The target is an ATP-binding protein from Pseudomonadota, or possibly one domain of it.

Target sequence: MDQETNIVACSDTAALHMVCGKIASGKSSLTARLAAAPRRVLLSEDKWIACLYPDEIHTLSDYMNRTARIRTLLTDHIVSLLTAGTSVVLDFPFNTVGARTWGASLYRAAGCEHRLHYLEVSDEICKSRLKARNLSGEHPFQTSEEQFDQITSYFVPPAHGEGFNLITYDETGKVRY

The starting design is a 74-residue, four-helix minibinder: MSPDEIADLVLILLRGFRYMELEEVQEEIKKMGEDNPVAQALRRIFKLFGIDDPSKMSEEEKTKAKRRMLRLIL

The two are predicted to dock like this:
């Protein structure tokens, strides 16, 4: 009885974790913190690309075809992890409605819990952090506000109608209630 | 094409840019067509980073421009 219950209990304990937010909002730090919890597996799209396809990407079609292959393979694997009771943290881009739709298909297929973690950080703070980051290190430069504004214009904040279990975070990485 | 679809493709393709030389990216954008709204958005972004015509840029200029753009995407 208990072993059968444990085998089928993925929806009670396992959850799919997705993270979104503007550049310099703290996505990498939050992702690492989420993945550190027990019984969670971190999957990173960029790590898979780097491992599987060194020196193979020379066109945008190359990139899109290879990322599609990765997602096709990982879709079934992620669902299997979730149904087996393992939580999954996805280090994948979730800054658009289309990206989040793919994420939703995973937890729906698994029949499990999910969290969309949203770093709701003001443009002013993101710009300040980005400026500090880009002025440090080996090749410093000054990022213009126009460059920041143009890139961040493609970020689509998660909307109520998307149906996610949304957890919102402030600029310090603490949950906003 | 909706604004959400444009945003999705722009961000996907910018992430792909890290693997390509600027000349390769320029060729790919040209293949998309002048009236393609994703191509138009990518051209505006590249112009903001000083990438108008890679054939007129030194290797140092191309390296700096690509590095600066990637820091805002990654």
């Amino acid at each position: 009885m208990d072993q059968e219950t444990n085998i089928v209990a993925c929806s009670d304990t396992a959850a799919l974790h997705m993270v979104c937010g503007k550049i310099a909002s703290g996505k990498s730090s939050l992702t690492a913190r989420l993945a550190a919890a027990p019984r969670r597996v971190l999957l990173s799209e960029d790590k898979w690309i780097a491992c599987l396809y060194p020196d193979e990407i020379h066109t945008l079609s190359d990139y899109m075809n290879r990322t599609a292959r990765i997602r096709t393979l990982l879709t079934d694997h992620i669902v299997s992890l979730l149904t087996a009771g393992t939580s999954v943290v996805l280090d994948f881009p979730f800054n658009t409605v289309g990206a989040r739709t793919w994420g939703a298909s995973l937890y729906r297929a698994a029949g499990c819990e999910h969290r969309l973690h949203y770093l709701e950080v003001s443009d002013e703070i993101c710009k300040s952090r980005l400026k500090a980051r880009n002025l440090s290190g080996e090749h410093p430069f000054q990022t213009s506000e126009e460059q920041f504004d143009q890139i961040t214009s493609y970020f689509v904040p998660p909307a109520h109608g998307e149906g996610f279990n949304l957890i919102t975070y402030d600029e310090t990485g603490k949950v906003r209630y | 094409m909706s604004p959400d679809e444009i945003a999705d493709l722009v961000l996907i393709l910018l992430r792909g840019f890290r693997y390509m030389e600027l000349e390769e990216v320029q060729e790919e954008i040209k293949k998309m067509g002048e009236d393609n709204p994703v191509a138009q958005a990518l051209r505006r972004i590249f112009k903001l980073f000083g990438i108008d015509d890679p054939s007129k840029m030194s290797e140092e200029e191309k390296t700096k421009a690509k590095r600066r753009m990637l820091r805002l995407i990654l």

The site spans target helices bearing Asp46, Leu60, Gln150 and Tyr154, and loops bearing His58 and Phe141. All structures and outcomes here are computed from models of the interface, not measured. Mutations are always in the binder, and each variant is built on and compared with the reference, the best design so far.

Binder Arg71, in helix 4, hydrogen-bonds with target Arg133 and His139 and rests on Phe141. In which direction, if any, does Arg71Glu move binding?

Prediction: No directional change. Glutamate only grazes target Ile23, suggesting that the arginine's contacts are dispensable.

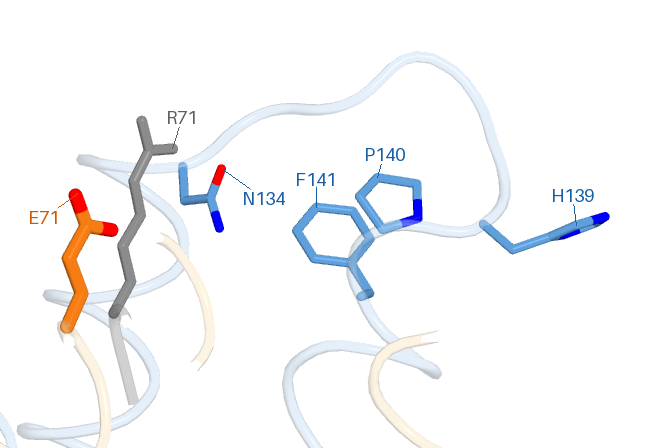
Arg71Glu, with the old side chain gray, the new one orange, and target Asn134, His139 and Phe141 blue. These views use one predicted model apiece and draw its polar contacts as dashes; only those that persist from model to model count as bonds in the text.

Binder loop residue Met20 lies against target His58 and Thr59. How would binding shift with Met20Arg?

Prediction: It would probably not shift. Arginine adds contact with target Ile57 and a hydrogen bond to the His58 backbone, without evident benefit.

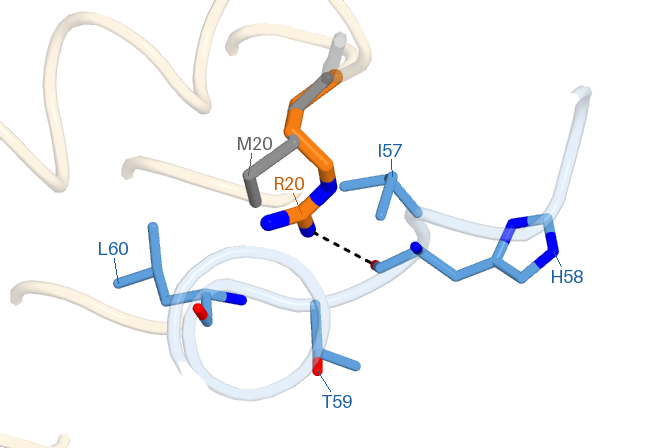
Met20Arg beside target Ile57, His58 and Thr59.

Binder Tyr19 (helix 1) nestles against target Ile49, Ile57 and Tyr63, Lys31 (helix 2) has no steady partner, and Ala41 (helix 3) touches target Tyr154. Would one anticipate weaker binding from Tyr19Pro/Lys31Glu/Ala41Asp?

Prediction: Yes, far weaker. The binder cannot be placed reliably, so its new contacts are unknown. Proline may remove aromatic packing and distort the helix, but no mutation is isolated.

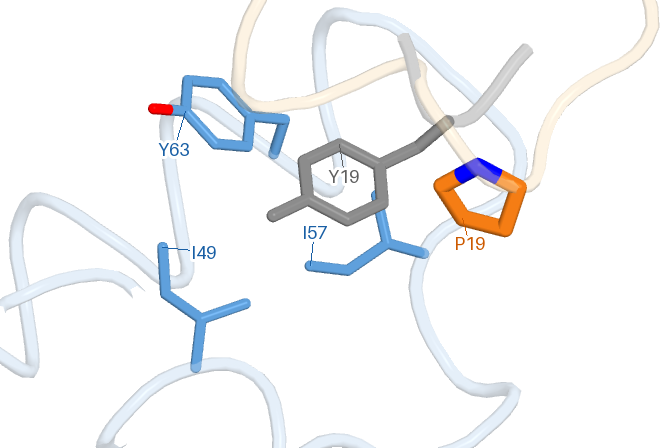
Tyr19Pro with target Ile49, Ile57 and Tyr63.

Binder Leu11 (helix 1) touches target Tyr154, Phe49 (helix 3) meets target Gln147, and Leu72 (helix 4) sits among target Leu130, Thr143, Gln147 and Ile151. Is Leu11His/Phe49Asp/Leu72Tyr a good or bad idea?

Prediction: Neither; modelled binding holds steady. His11 hydrogen-bonds to the target Tyr154 backbone, and Asp49 and Tyr72 to target Gln147, perhaps offsetting lost hydrophobic burial.

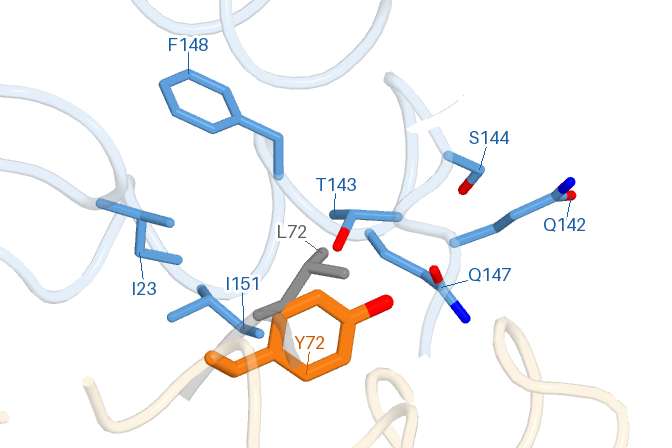
Leu72Tyr among target Ile23, Gln147 and Ile151.

Binder Tyr19 and Met20 cover the region around target Ile57 and His58, while Arg71 reaches target Arg133, His139 and Phe141. Which way does binding go with Tyr19Glu/Met20Gln/Arg71Leu?

Prediction: Downward. Gln20 and Leu71 still touch the target, but Glu19 has no steady partner. A carboxylate probably cannot replace the ring on this hydrophobic patch, although the other mutations may contribute.

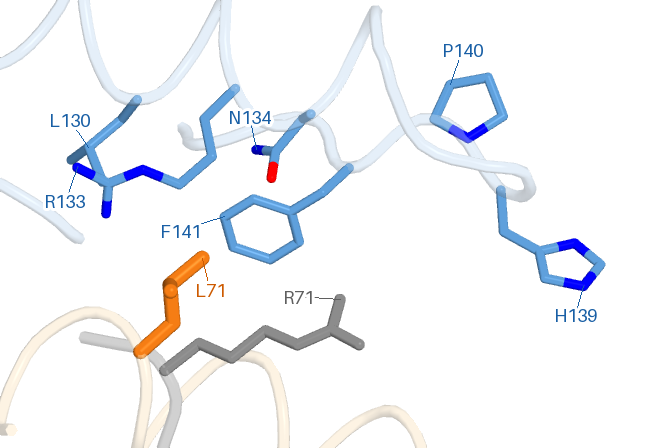
Arg71Leu near target Arg133, His139 and Phe141.

Binder Arg44, in helix 3, only brushes target Tyr154. How would binding respond to Arg44Lys?

Prediction: It would probably strengthen, and this variant becomes the reference. Lysine lies against target Gln150 and hydrogen-bonds to it, so its shorter reach seems to suit that amide.

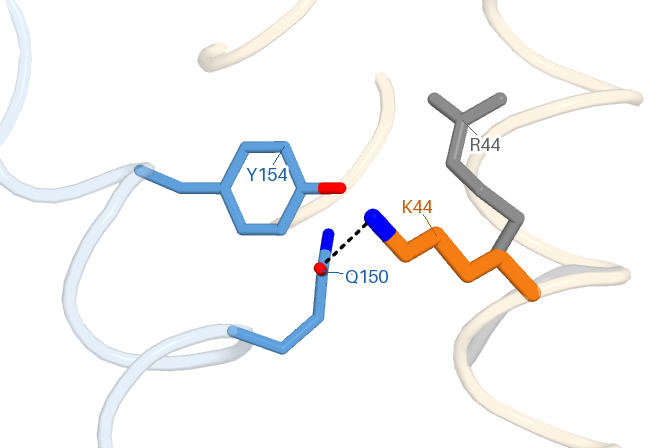
Arg44Lys with target Gln150 and Tyr154.

In binder helix 1, Leu9 grazes target Met64, and Arg15 forms a salt bridge with target Asp46 while touching Pro93. Binder Arg67 (helix 4) meets target His139. Should Leu9Tyr/Arg15Phe/Arg67Ser bind less well than the reference?

Prediction: Yes, weaker binding is anticipated. Tyr9 settles against target Met64 and Phe15 keeps target Pro93, but Ser67 disengages. The missing salt bridge is a plausible cause.

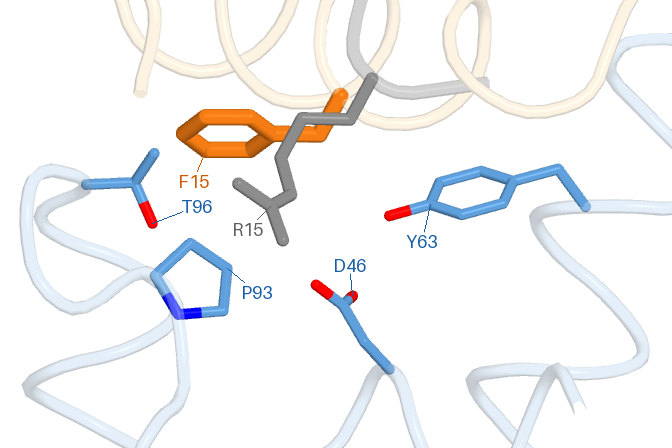
Arg15Phe near target Asp46, Tyr63 and Pro93.

Binder Val10 (helix 1) touches target Tyr154, Ile45 (helix 3) contacts target Ile151 and Tyr154, and Arg67 meets target His139. Is Val10Ile/Ile45Lys/Arg67Lys good or bad for binding?

Prediction: Bad; computed binding drops sharply. Ile10 keeps its partner, while Lys67 has none. Lys45 hydrogen-bonds to target Gln150 and Tyr154 but leaves Ile151, and those bonds may not repay the cost of putting charge in a hydrophobic spot.

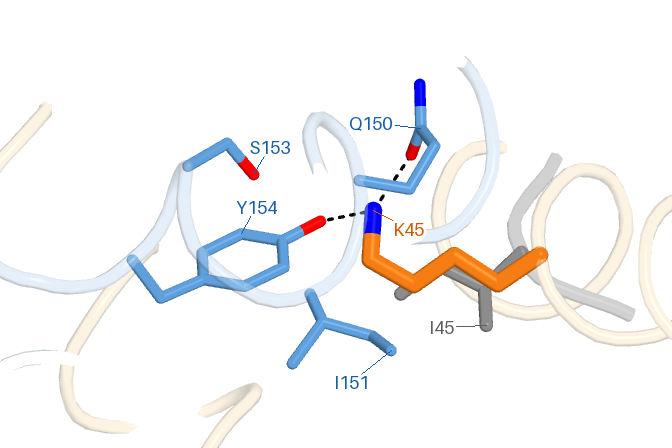
Ile45Lys among target Gln150, Ile151 and Tyr154.

Binder Ala41 now only skims target Tyr154, Gln-sized or larger side chains aside, while Arg68 (helix 4) rests on target Phe141 and terminal Leu74 grazes target Ile23. In which direction does Ala41His/Arg68Gln/Leu74Arg take binding?

Prediction: Upward, and all three mutations join the reference. His41 packs against and hydrogen-bonds to target Tyr154, Gln68 retains target Phe141, and Arg74 hydrogen-bonds to target Ser28 and, through its own backbone, Lys27. Turning marginal contacts into polar ones probably helps.

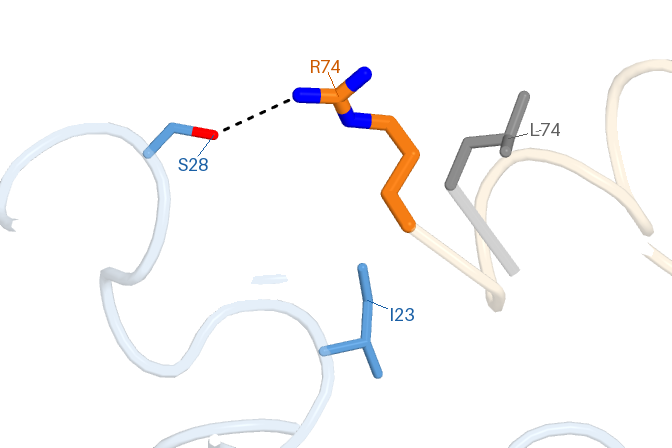
Leu74Arg near target Ile23 and Ser28.

Binder Met20 spans target Ile57, His58 and Thr59, its loop neighbour Glu21 lacks a steady partner, and Arg71 touches target Phe141. How would binding shift with Met20Ala/Glu21Asp/Arg71Ala?

Prediction: It would probably strengthen, and all three are carried forward. Ala20 keeps target Thr59 and Ala71 keeps target Phe141. Asp21 engages target His58 through backbone and side-chain hydrogen bonds, suggesting a better-seated loop.

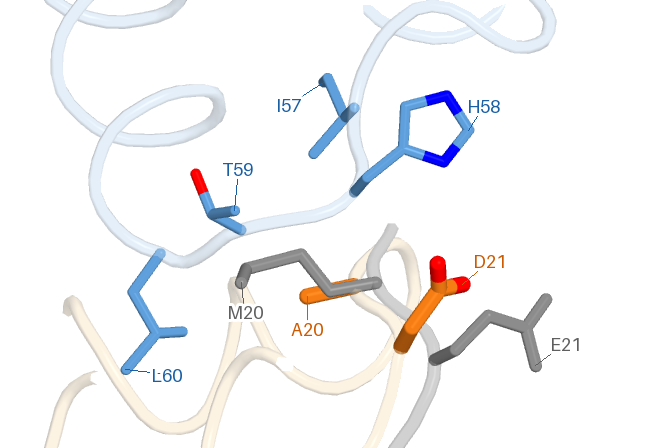
Met20Ala/Glu21Asp beside target Ile57, His58 and Thr59.

Binder His41 hydrogen-bonds to target Tyr154, Arg67 touches target His139 and Phe141, and Leu72 sits among target Leu130, Thr143, Gln147, Phe148 and Ile151. Would one expect His41Ile/Arg67Gln/Leu72Ile to bind less well?

Prediction: Yes, weaker binding is expected. Ile41 and Gln67 make no steady contact, and Ile72 no longer reaches target Leu130 or Thr143. The lost bond and altered branching may both matter.

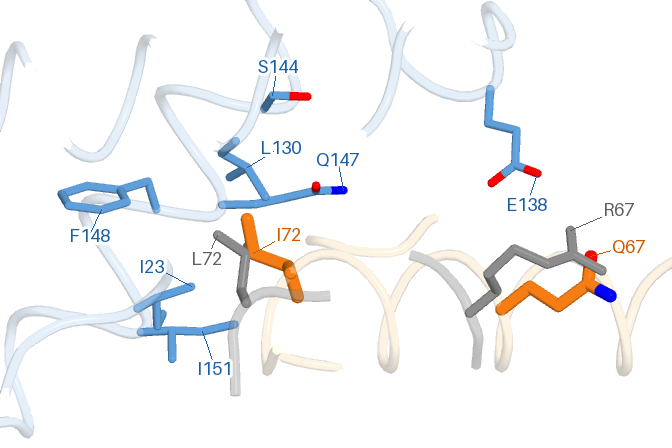
Leu72Ile/Arg67Gln with target Leu130, Gln147, Phe148 and Ile151.

Binder Val10 leans on target Tyr154. Is Val10Leu a good or bad idea?

Prediction: Neither, really. Leucine touches the same ring, so this position apparently tolerates a slightly larger hydrophobic group.

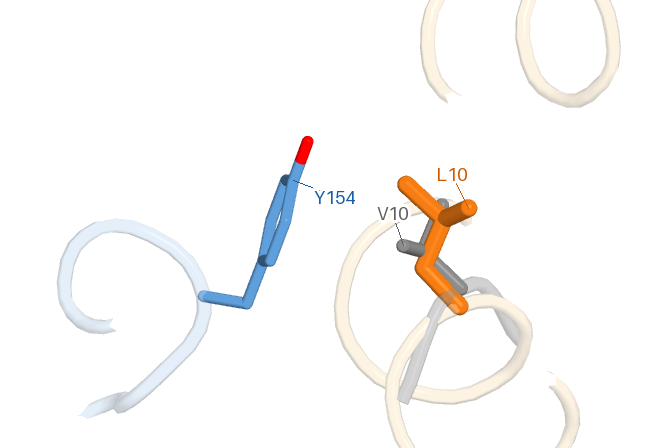
Val10Leu beside target Tyr154.

Binder Ala20, Asp21 and Gln68 contact target Thr59, His58 and Phe141, respectively. Which way does binding move with Ala20Arg/Asp21Tyr/Gln68Tyr?

Prediction: Steeply downward. Arg20 spreads across target Ile57 to Thr59 and bonds to the His58 backbone, and Tyr68 keeps target Phe141, but Tyr21 disengages. Losing the aspartate's hydrogen bonds is a likely contributor.

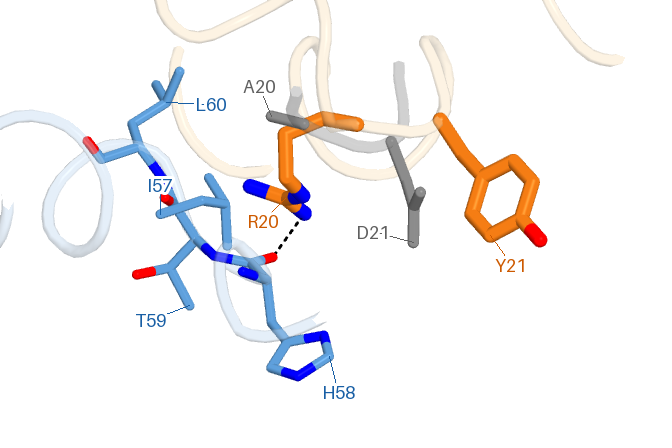
Ala20Arg/Asp21Tyr near target Ile57, His58 and Thr59.

Binder Ala7 (helix 1) touches target Tyr154, Asp21 bonds to target His58, and Ile73 (helix 4) skims target Ile23 and Ile151. How would binding respond to Ala7Lys/Asp21Arg/Ile73Val?

Prediction: It would probably stay level. Lys7 keeps its partner, Val73 has none, and Arg21 preserves the bonds to target His58. Hydrogen bonding therefore seems more important than charge at position 21.

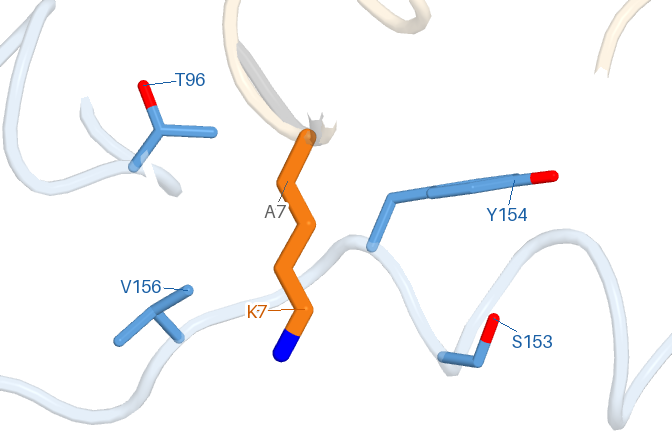
Ala7Lys with target Thr96, Tyr154 and Val156.

Binder Ala20 touches target Thr59, while Asp21 and His41 hydrogen-bond to target His58 and Tyr154, respectively. Would one anticipate weaker binding from Ala20Leu/Asp21Phe/His41Ala?

Prediction: Yes. Leu20 covers target Ile57 through Leu60, but Phe21 keeps only packing and the backbone bond with target His58, and Ala41 hardly reaches target Tyr154. Extra hydrophobic contact apparently fails to replace the side-chain hydrogen bonds.

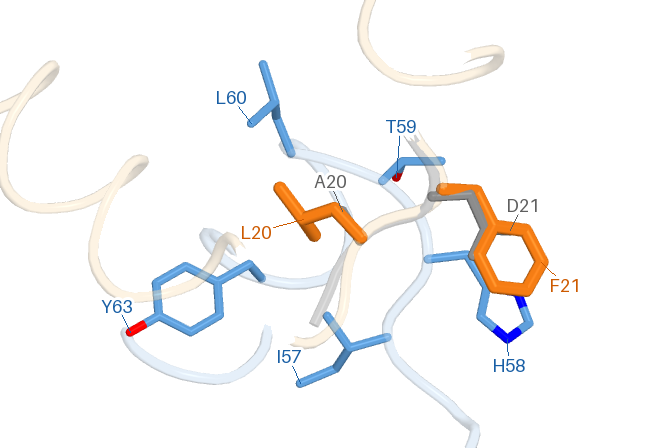
Ala20Leu/Asp21Phe beside target Ile57, His58, Thr59 and Leu60.

Binder Arg15 pairs with target Glu45 and Asp46 and touches Tyr63 and Pro93. Binder Glu28 (helix 2) bonds to the backbone of target Leu60 and Ser61, and Leu72 fills the pocket around target Phe148. Is Arg15Lys/Glu28Ala/Leu72Glu good or bad for binding?

Prediction: Bad; modelled binding falls a long way. Lys15 keeps the salt bridges without the packing, Ala28 only brushes target Leu60, and Glu72 touches target Ile23 and bonds to Thr143. Lost backbone bonds and a charge unsuited to the largely hydrophobic pocket probably compound each other.

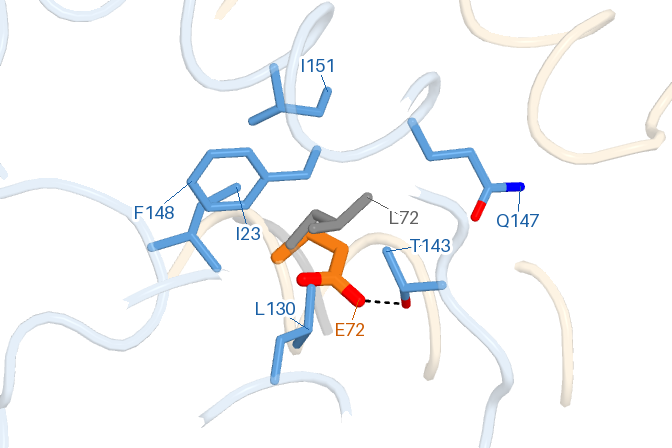
Leu72Glu among target Ile23, Leu130, Thr143 and Phe148.

The best design overall carries Met20Ala/Glu21Asp/Ala41His/Arg44Lys/Arg68Gln/Arg71Ala/Leu74Arg. It is predicted to bind far better than the starting design, with a confidently modelled interface.

Final sequence: MSPDEIADLVLILLRGFRYADLEEVQEEIKKMGEDNPVAQHLRKIFKLFGIDDPSKMSEEEKTKAKRQMLALIR

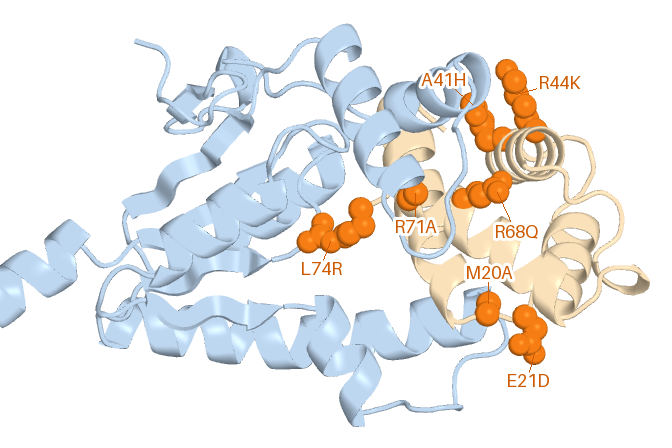
The final complex, with the target pale blue, the binder pale orange and side chains that differ from the start as orange spheres.

The predictions favor hydrophobic packing supported by well-placed polar groups, though most evidence comes from combined mutations. For packing, the binder uses aromatic Tyr19 against target Ile49, Ile57 and Tyr63, aliphatic Ile45 against target Ile151 and Tyr154, and Leu72 in the pocket around target Phe148.

The favored polar groups are Arg15 facing target Glu45 and Asp46, Glu28 at the backbone of target Leu60 and Ser61, a hydrogen-bonding residue 21 for target His58, His41 for target Tyr154, and Lys44 for target Gln150. Binder Arg74, which pairs with target Asp91 in the final model, may also help. Binder positions 7, 10, 20 and 71 appear more forgiving. The predictions argue against charge at 19, 45 or 72, proline at 19, aromatic rings at 15 or 21, and nonpolar replacements for His41.